# Antibody Fv design against a PqqD family protein from Bacteroidales

Target sequence: MRIRKGFKVQFVGGENIILLQGTYGVDTTKIVSFNDTSLLLWRIYENKEFTSEEIAETLVDEFDIEKELAIKDAVNWIDILIRNRLIEQ

Starting Fv, with each chain numbered sequentially: VH: EVQLVESGGGLVQPGGSLRLSCAASGFTDDFSRVHWVRQAPGKGLEWVARILPPFGLTRYADSVKGRFTISADTSKNTAYLQMNSLRAEDTAVYYCARNFITEDDDPHHFPYWGQGTLVTVSS VL: DIQMTQSPSSLSASVGDRVTITCRASQDNYRYGNKNLAWYQQKPGKAPKLLIYWASTLESGVPSRFSGSGSGTDFTLTISSLQPEDFATYYCQQYYRYPYTFGQGTKVEIK

Predicted structure:
């Protein structure tokens, strides 16, 4: 899977956000807010194909967290992107 | 062009402290990792620590955990290694190394190295 | 931790020789392509210089006589025709997970 093109992370009001703009039928008034973890994952993966296993490995490597937690967080992060139509499968 | 310059090495007694600096220039992106890698005289390379400065994420080798602290000042493009409770086995040339998370690549190998700074821990 | 073992520890060779250095990882637990391996060259008093990353990708500006191969636990650095400037110590490094670890080094000397 990969992140759809045409979306940019913007720093607004002290937060990192993505404005959902009219690509793939997405409402331009909707905002997805990013914490530091999401920003790092977006920076790493925005232009490459990935799997949930790859995301989990990045979380273990960069954040030194337990593998089972990393798998859970990776699946949750991907699910948020899918629900907001930010993923190509 | 990317340049890394280490400083702060010297002679120190066991149990003493030193602070190393790694000044960087030619960087245009804050998404980089700063690593310290050391080499004891006549020996191989040993990875010591890493920081990812935008997030303050740190990792340490077991041999230095609890004694060394890596930090960064992004306004000065400088990373630091605070070395406390120094031991004779910490004697080494300390290299600063960096890699970058780019839009197309996330390499974890080390294309950029400083010249090194010598730390000698001796009575 | 992943331990990296190089062979040989040293070798003597003449200009024009083909040189082969091997590197073995203690674990075969690599997930994608199992190729997170780099090779470095180091000359006395100098910092290490990256030669090869992703096991076989040549770093920009490195001569084409250097090549890398392998996957899993067994990796090889080859110098197809040794030049005078190639007499140095060579290190492999795994970067699959922290702590990142290096082989003990292979010193290539003039015969």
């Amino acid at each position: 899977m990969r992140i759809r093109k045409g979306f940019k992370v913007q720093f607004v009001g002290g937060e990192n956000i993505i404005l959902l703009q009219g690509t793939y039928g997405v409402d331009t008034t909707k905002i997805v807010s990013f914490n530091d973890t999401s920003l790092l994952l977006w920076r790493i993966y925005e232009n490459k194909e990935f799997t949930s296993e790859e995301i989990a490995e990045t979380l273990v490597d960069e954040f030194d967290i337990e593998k089972e937690l990393a798998i859970k967080d990776a699946v949750n992060w991907i699910d948020i992107l899918i629900r907001n139509r930010l993923i190509e499968q | 062009e990317v340049q890394l310059v280490e400083s702060g090495g010297g002679l120190v007694q066991p149990g003493g402290s030193l602070r190393l600096s790694c000044a960087a220039s030619g960087f245009t992106d804050d998404f980089s990792r700063v690593h310290w890698v050391r080499q004891a005289p006549g020996k191989g390379l040993e990875w010591v620590a890493r920081i990812l400065p935008p997030f303050g994420l740190t990792r340490y080798a077991d041999s230095v955990k609890g004694r060394f602290t890596i930090s960064a000042d992004t306004s000065k493009n400088t990373a630091y290694l605070q070395m406390n409770s120094l031991r004779a086995e910490d004697t080494a040339v300390y290299y600063c190394a960096r890699n970058f998370i780019t839009e197309d690549d996330d390499p974890h190998h080390f294309p950029y190295w400083g010249q090194g700074t010598l730390v000698t821990v001796s009575s | 931790d992943i331990q990296m073992t190089q062979s040989p520890s040293s070798l003597s060779a003449s200009v024009g020789d083909r040189v082969t250095i091997t590197c073995r990882a203690s674990q075969d637990n690599y997930r994608y392509g199992n190729k997170n391996l780099a090779w470095y060259q180091q000359k006395p008093g100098k910092a290490p210089k990256l030669l090869i990353y992703w096991a076989s990708t040549l770093e920009s500006g490195v001569p084409s006589r250097f090549s890398g191969s392998g996957s899993g636990t067994d990796f090889t650095l080859t110098i197809s025709s040794l030049q005078p400037e190639d007499f140095a110590t060579y290190y492999c490094q795994q970067y699959y997970r922290y702590p990142y670890t290096f082989g003990q080094g292979t010193k290539v000397e003039i015969k």

Nothing was tested at the bench, so all structures and effects on binding are model predictions.

## Variant 1

Heavy-chain Arg33→Tyr, Phe55→Lys and Arg59→His together were predicted to be severely damaging, and the starting design remained the reference. In that design, Arg33 and Arg59 formed salt bridges with target Glu62 and Asp64, respectively, while Phe55 lay against target Asp36, Leu39 and Leu40. The variant could not be placed reliably on the target. It had probably given up both charge pairing and hydrophobic packing, though no single replacement could be blamed.

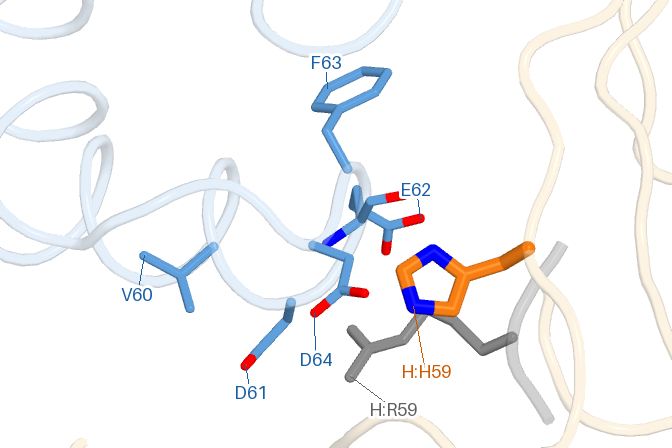
Heavy-chain Arg59→His is shown with target residues Val60 to Asp64, with the old side chain in gray, the new in orange and the target in blue. Only one of the repeated predictions is pictured each time, with dashes for its possible hydrogen bonds; a bond that most other predictions lack is treated as absent in the text.

## Variant 2

Light-chain Arg31→His, in CDR-L1, was predicted to be tolerated, with no real gain, so the reference stood. Arginine had formed a salt bridge with target Glu57. Histidine stayed against that glutamate and hydrogen-bonded to it, which suggested that a polar partner could substitute for a full positive charge here.

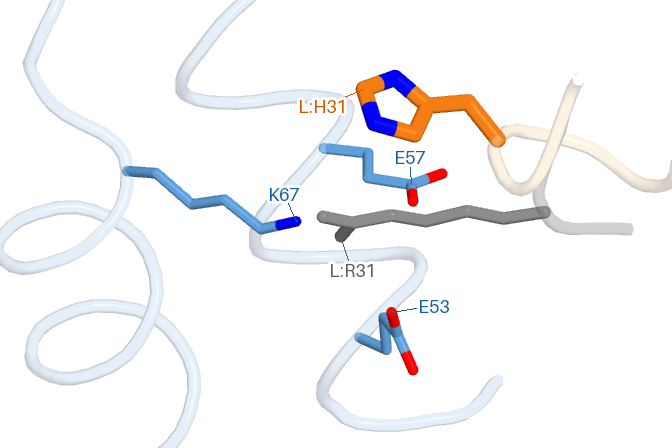
Light-chain Arg31→His is shown with target Glu53, Glu57 and Lys67.

## Variant 3

Heavy-chain Phe31→Trp with light-chain Tyr96→Val was predicted to stabilize the complex, and this variant became the reference. In CDR-H1, phenylalanine had rested on target Arg43, whereas the larger indole also reached Leu39 and Leu40 of the same helix. Light-chain position 96 only grazed target Asp61 with either side chain, and light-chain Arg31 gained a hydrogen bond to the target Glu57 backbone. Broader hydrophobic coverage was a plausible explanation, but neither replacement was tried alone.

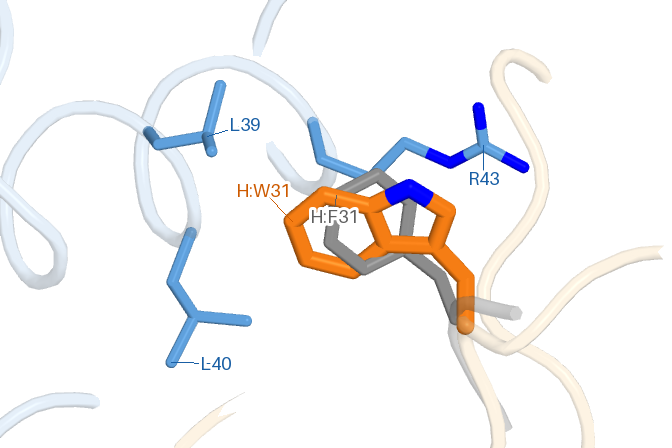
Heavy-chain Phe31→Trp is shown with target Leu39, Leu40 and Arg43.

## Variant 4

The combination of heavy-chain Phe55→Ile, Arg59→Leu and Thr102→Asp was inferior by the score and was dropped. In CDR-H2, Ile55 kept target Asp36 and Leu40 but missed Leu39. Leu59 still touched target Asp64, yet could supply neither arginine's salt bridge to it nor the hydrogen bonds to the Val60 and Asp61 backbone. Asp102 lost threonine's faint contact with target Arg43, and heavy-chain Glu103 lost its backbone hydrogen bond to target Asn47. Any of these losses may have contributed.

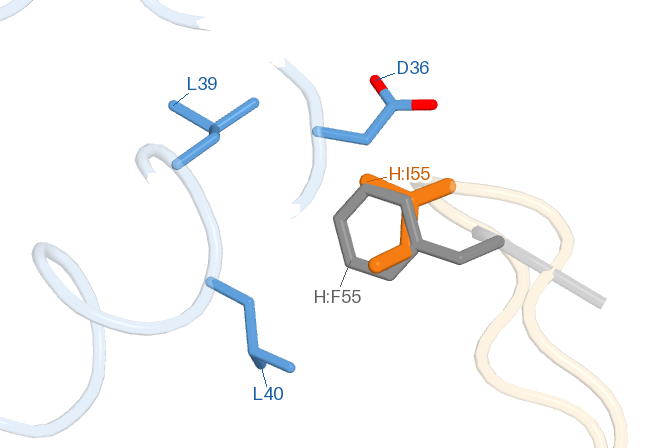
Heavy-chain Phe55→Ile is shown with target Asp36, Leu39 and Leu40.

## Variant 5

Light-chain Tyr32→Phe was predicted to be advantageous and was carried into the reference. Tyrosine had only skimmed target Glu54, Glu57 and Thr58, while phenylalanine settled against Glu57 and Thr58. Removing the hydroxyl probably let the ring sit closer to the nonpolar parts of these helical residues.

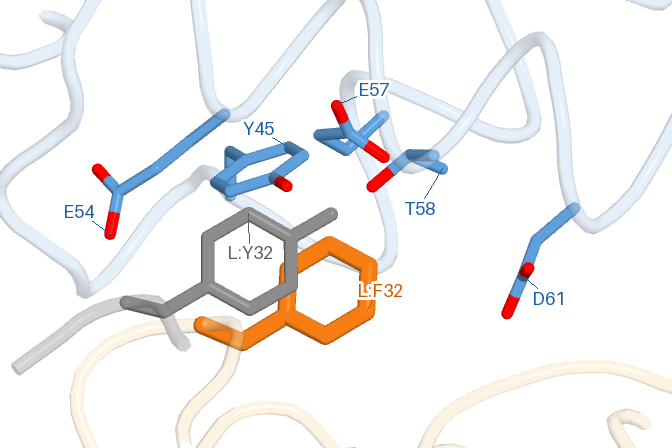
Light-chain Tyr32→Phe is shown with target Tyr45, Glu54, Glu57, Thr58 and Asp61.

## Variant 6

Heavy-chain Asp106→Asn with light-chain Phe32→Leu was predicted to destabilize the complex greatly, and neither was kept. Asn106 still lay on target Ile44 and removed a negative charge near target Glu62, but Leu32 made no lasting contact. Heavy-chain Ile101 and Glu103 lost their backbone hydrogen bonds to target Arg43 and Asn47, and heavy-chain Leu57 left target Glu62. Leucine may have lacked the ring's reach, although an effect of Asn106 on CDR-H3 could not be excluded.

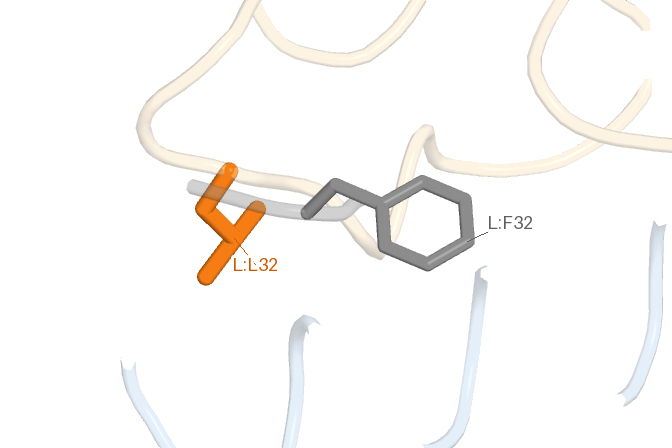
Light-chain Phe32→Leu is shown with the old binder laid onto the new pose and no target residue near enough to draw.

## Variant 7

Pairing heavy-chain Ile101→Asp with light-chain Phe32→Ser gave a design far inferior by the score, leaving the reference unchanged. In CDR-H3, Ile101 had covered target Arg43 and Ile44 and hydrogen-bonded to Arg43 through its backbone, whereas aspartate made no persistent contact. Ser32 merely brushed target Glu54. Light-chain Arg31 and Tyr98 found new hydrogen bonds to target Thr58 and Asp61, but other contacts disappeared, and the gains apparently could not offset removing two hydrophobic side chains.

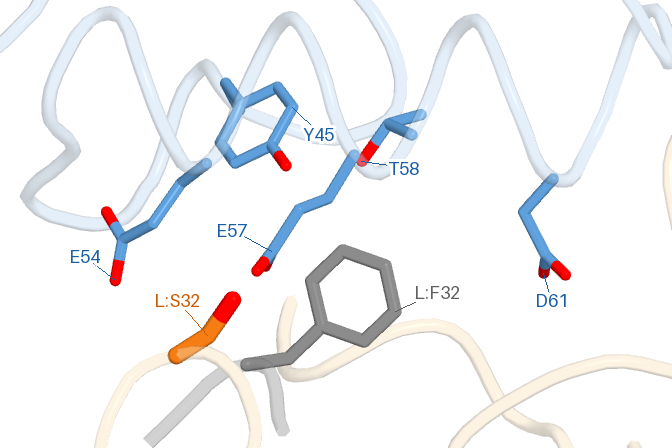
Light-chain Phe32→Ser is shown with target Tyr45, Glu54, Glu57, Thr58 and Asp61.

## Variant 8

Heavy-chain Arg50→His and light-chain Arg31→Lys were together predicted to be highly damaging and were discarded. Arg50 had held target Glu62 by a salt bridge and a hydrogen bond to its backbone, while Arg31 had paired with target Glu57 and Asp61. No dependable binding geometry emerged. Because lysine preserved the charge at a position that had earlier tolerated histidine, losing Arg50 was the likelier cause.

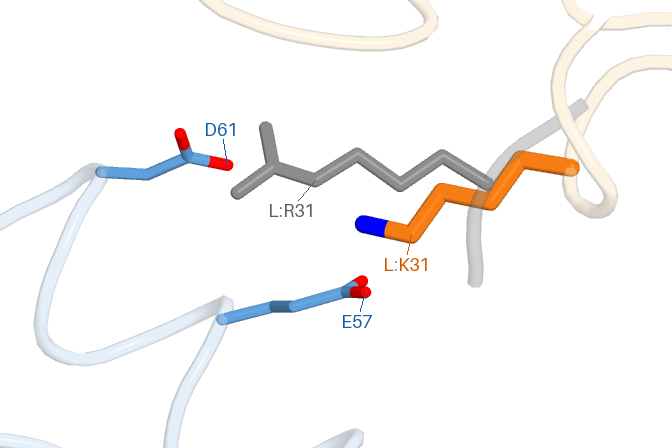
Light-chain Arg31→Lys is shown with target Glu57 and Asp61.

## Variant 9

On its own, heavy-chain Ile101→Val was predicted to destabilize the complex, so the reference retained isoleucine. Valine still met target Ile44 but lost both the packing and the backbone hydrogen bond with target Arg43. Hydrophobicity alone seemed insufficient, with isoleucine's extra carbon helping to span both residues.

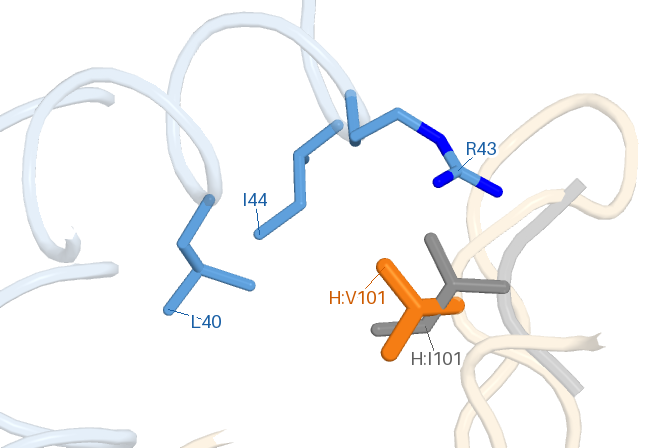
Heavy-chain Ile101→Val is shown with target Leu40, Arg43 and Ile44.

## Variant 10

Heavy-chain Glu103→Gln was about level with the reference by the score and was not adopted. Glutamate had sat near the like-charged target Glu46. Glutamine touched and hydrogen-bonded to that residue, while preserving the backbone bond to target Asn47. The contacts looked more favorable and did not explain the lack of a gain.

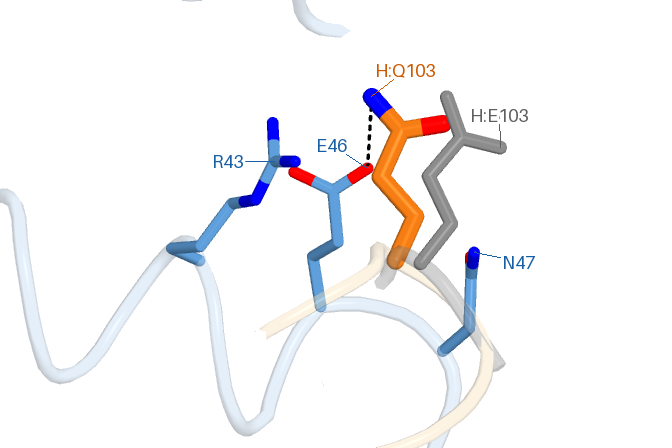
Heavy-chain Glu103→Gln is shown with target Arg43, Glu46 and Asn47.

## Variant 11

Heavy-chain Asp104→Asn with light-chain Tyr100→Pro was predicted to be damaging and was set aside. Position 104 grazed target Asn47 before and after, position 100 had no regular target contact in either form, and light-chain Phe32 shifted from target Thr58 toward Glu54. These contacts explained little. Proline may have distorted CDR-L3 or its packing against the heavy chain.

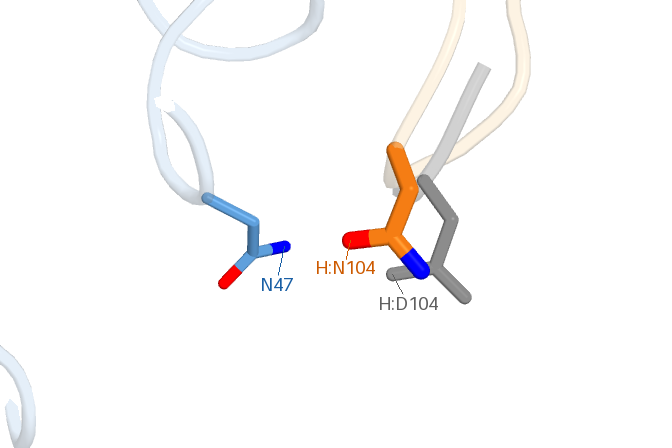
Heavy-chain Asp104→Asn is shown with target Asn47.

## Variant 12

Light-chain Arg97→Ser, in CDR-L3, was predicted to be tolerated but offered no advantage, and the reference kept arginine. The salt bridge to target Glu57 disappeared, and serine made only marginal contact with target Asp61. Light-chain Arg31 moved its packing from Glu57 to Asp61. With that arginine still serving the acidic patch, Arg97 may have been redundant.

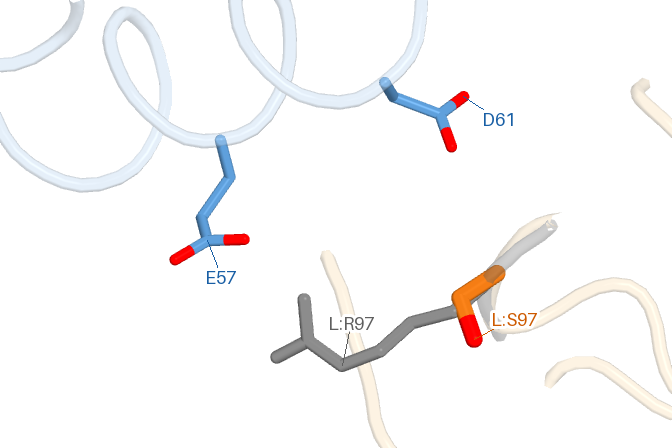
Light-chain Arg97→Ser is shown with target Glu57 and Asp61.

## Variant 13

The predicted effect of light-chain Ser56→Asp was neutral, and it was not carried forward. Neither side chain at this CDR-L2 position consistently touched the target, so the added charge probably lay too far away to matter.

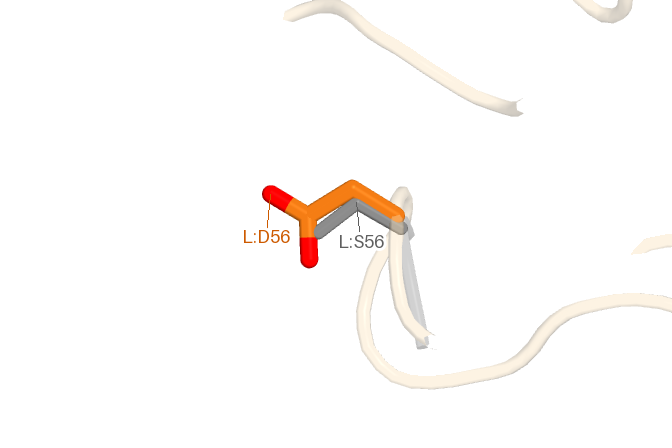
Light-chain Ser56→Asp is shown with no target residue near enough to draw.

## Variant 14

Heavy-chain Arg50→Phe with light-chain Arg31→Tyr was predicted to destabilize the complex severely, and the reference stayed. The model found no trustworthy arrangement for the complex. Neutral rings could not reproduce the salt bridges from Arg50 to target Glu62 or from Arg31 to target Glu57 and Asp61. As in variant 8, suspicion fell on losing Arg50, though it was never replaced alone.

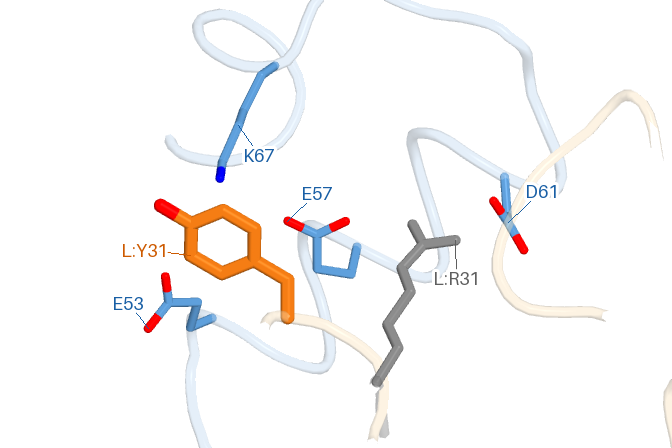
Light-chain Arg31→Tyr is shown with target Glu53, Glu57, Asp61 and Lys67, with the variant laid onto the earlier design's pose.

## Variant 15

Heavy-chain Asp104→Tyr, Pro107→Gln and His108→Lys, all in CDR-H3, were jointly superior by the score and entered the reference. Tyr104 lay against target Asn47, which aspartate had scarcely reached. Lys108 formed salt bridges with target Asp61 and Glu62, where histidine had made only glancing contact. Position 107 stayed off the target, while light-chain Arg31 and Phe32 gained packing on target Asp61. Better charge matching and added packing were both plausible causes, and their shares could not be separated.

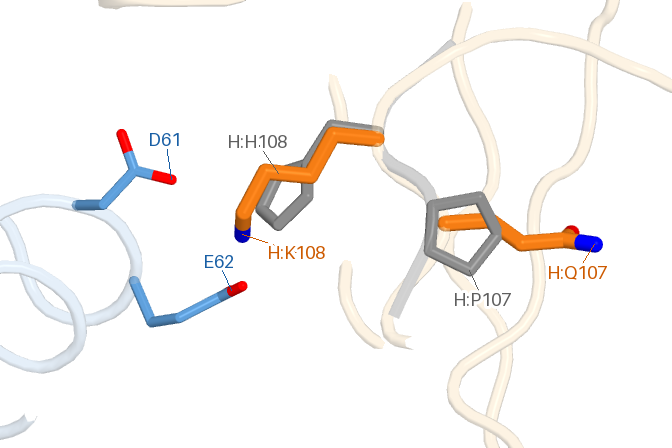
Heavy-chain His108→Lys and Pro107→Gln are shown with target Asp61 and Glu62.

## Final design

Variant 15 was the best overall and far superior to the start by the score, although confidence in its predicted interface was only moderate. It carried heavy-chain Phe31→Trp, Asp104→Tyr, Pro107→Gln and His108→Lys, plus light-chain Tyr32→Phe and Tyr96→Val.

Final sequence: VH: EVQLVESGGGLVQPGGSLRLSCAASGFTDDWSRVHWVRQAPGKGLEWVARILPPFGLTRYADSVKGRFTISADTSKNTAYLQMNSLRAEDTAVYYCARNFITEYDDQKHFPYWGQGTLVTVSS VL: DIQMTQSPSSLSASVGDRVTITCRASQDNYRFGNKNLAWYQQKPGKAPKLLIYWASTLESGVPSRFSGSGSGTDFTLTISSLQPEDFATYYCQQYVRYPYTFGQGTKVEIK

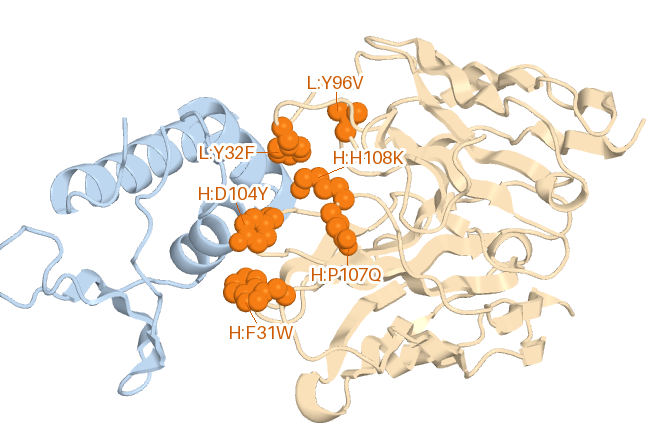
The whole final complex is shown with the target in pale blue, the binder in pale orange and side chains that differ from the start as orange spheres.

## What the predictions favored

The predictions favored positive side chains facing the target's acidic stretch. Heavy-chain Arg33, Arg50 and Lys108 converged on target Glu62, heavy-chain Arg59 paired with target Asp64, and light-chain Arg31 served target Glu57 and Asp61.

On the target helix bearing Leu39, Leu40, Arg43 and Ile44, they favored bulky hydrophobic residues: heavy-chain Trp31, Phe55 and Ile101. Light-chain position 32 did best as phenylalanine against target Glu57 and Thr58, and heavy-chain Tyr104 added packing on target Asn47. Only the preferences for light-chain Phe32 over tyrosine and heavy-chain Ile101 over valine were established by single replacements.

There was some latitude at heavy-chain position 103 and light-chain positions 31, 56 and 97. The predictions argued against removing heavy-chain Arg33, Arg50 or Arg59, shrinking heavy-chain Ile101 or giving up the ring at light-chain position 32, and possibly against proline at light-chain position 100.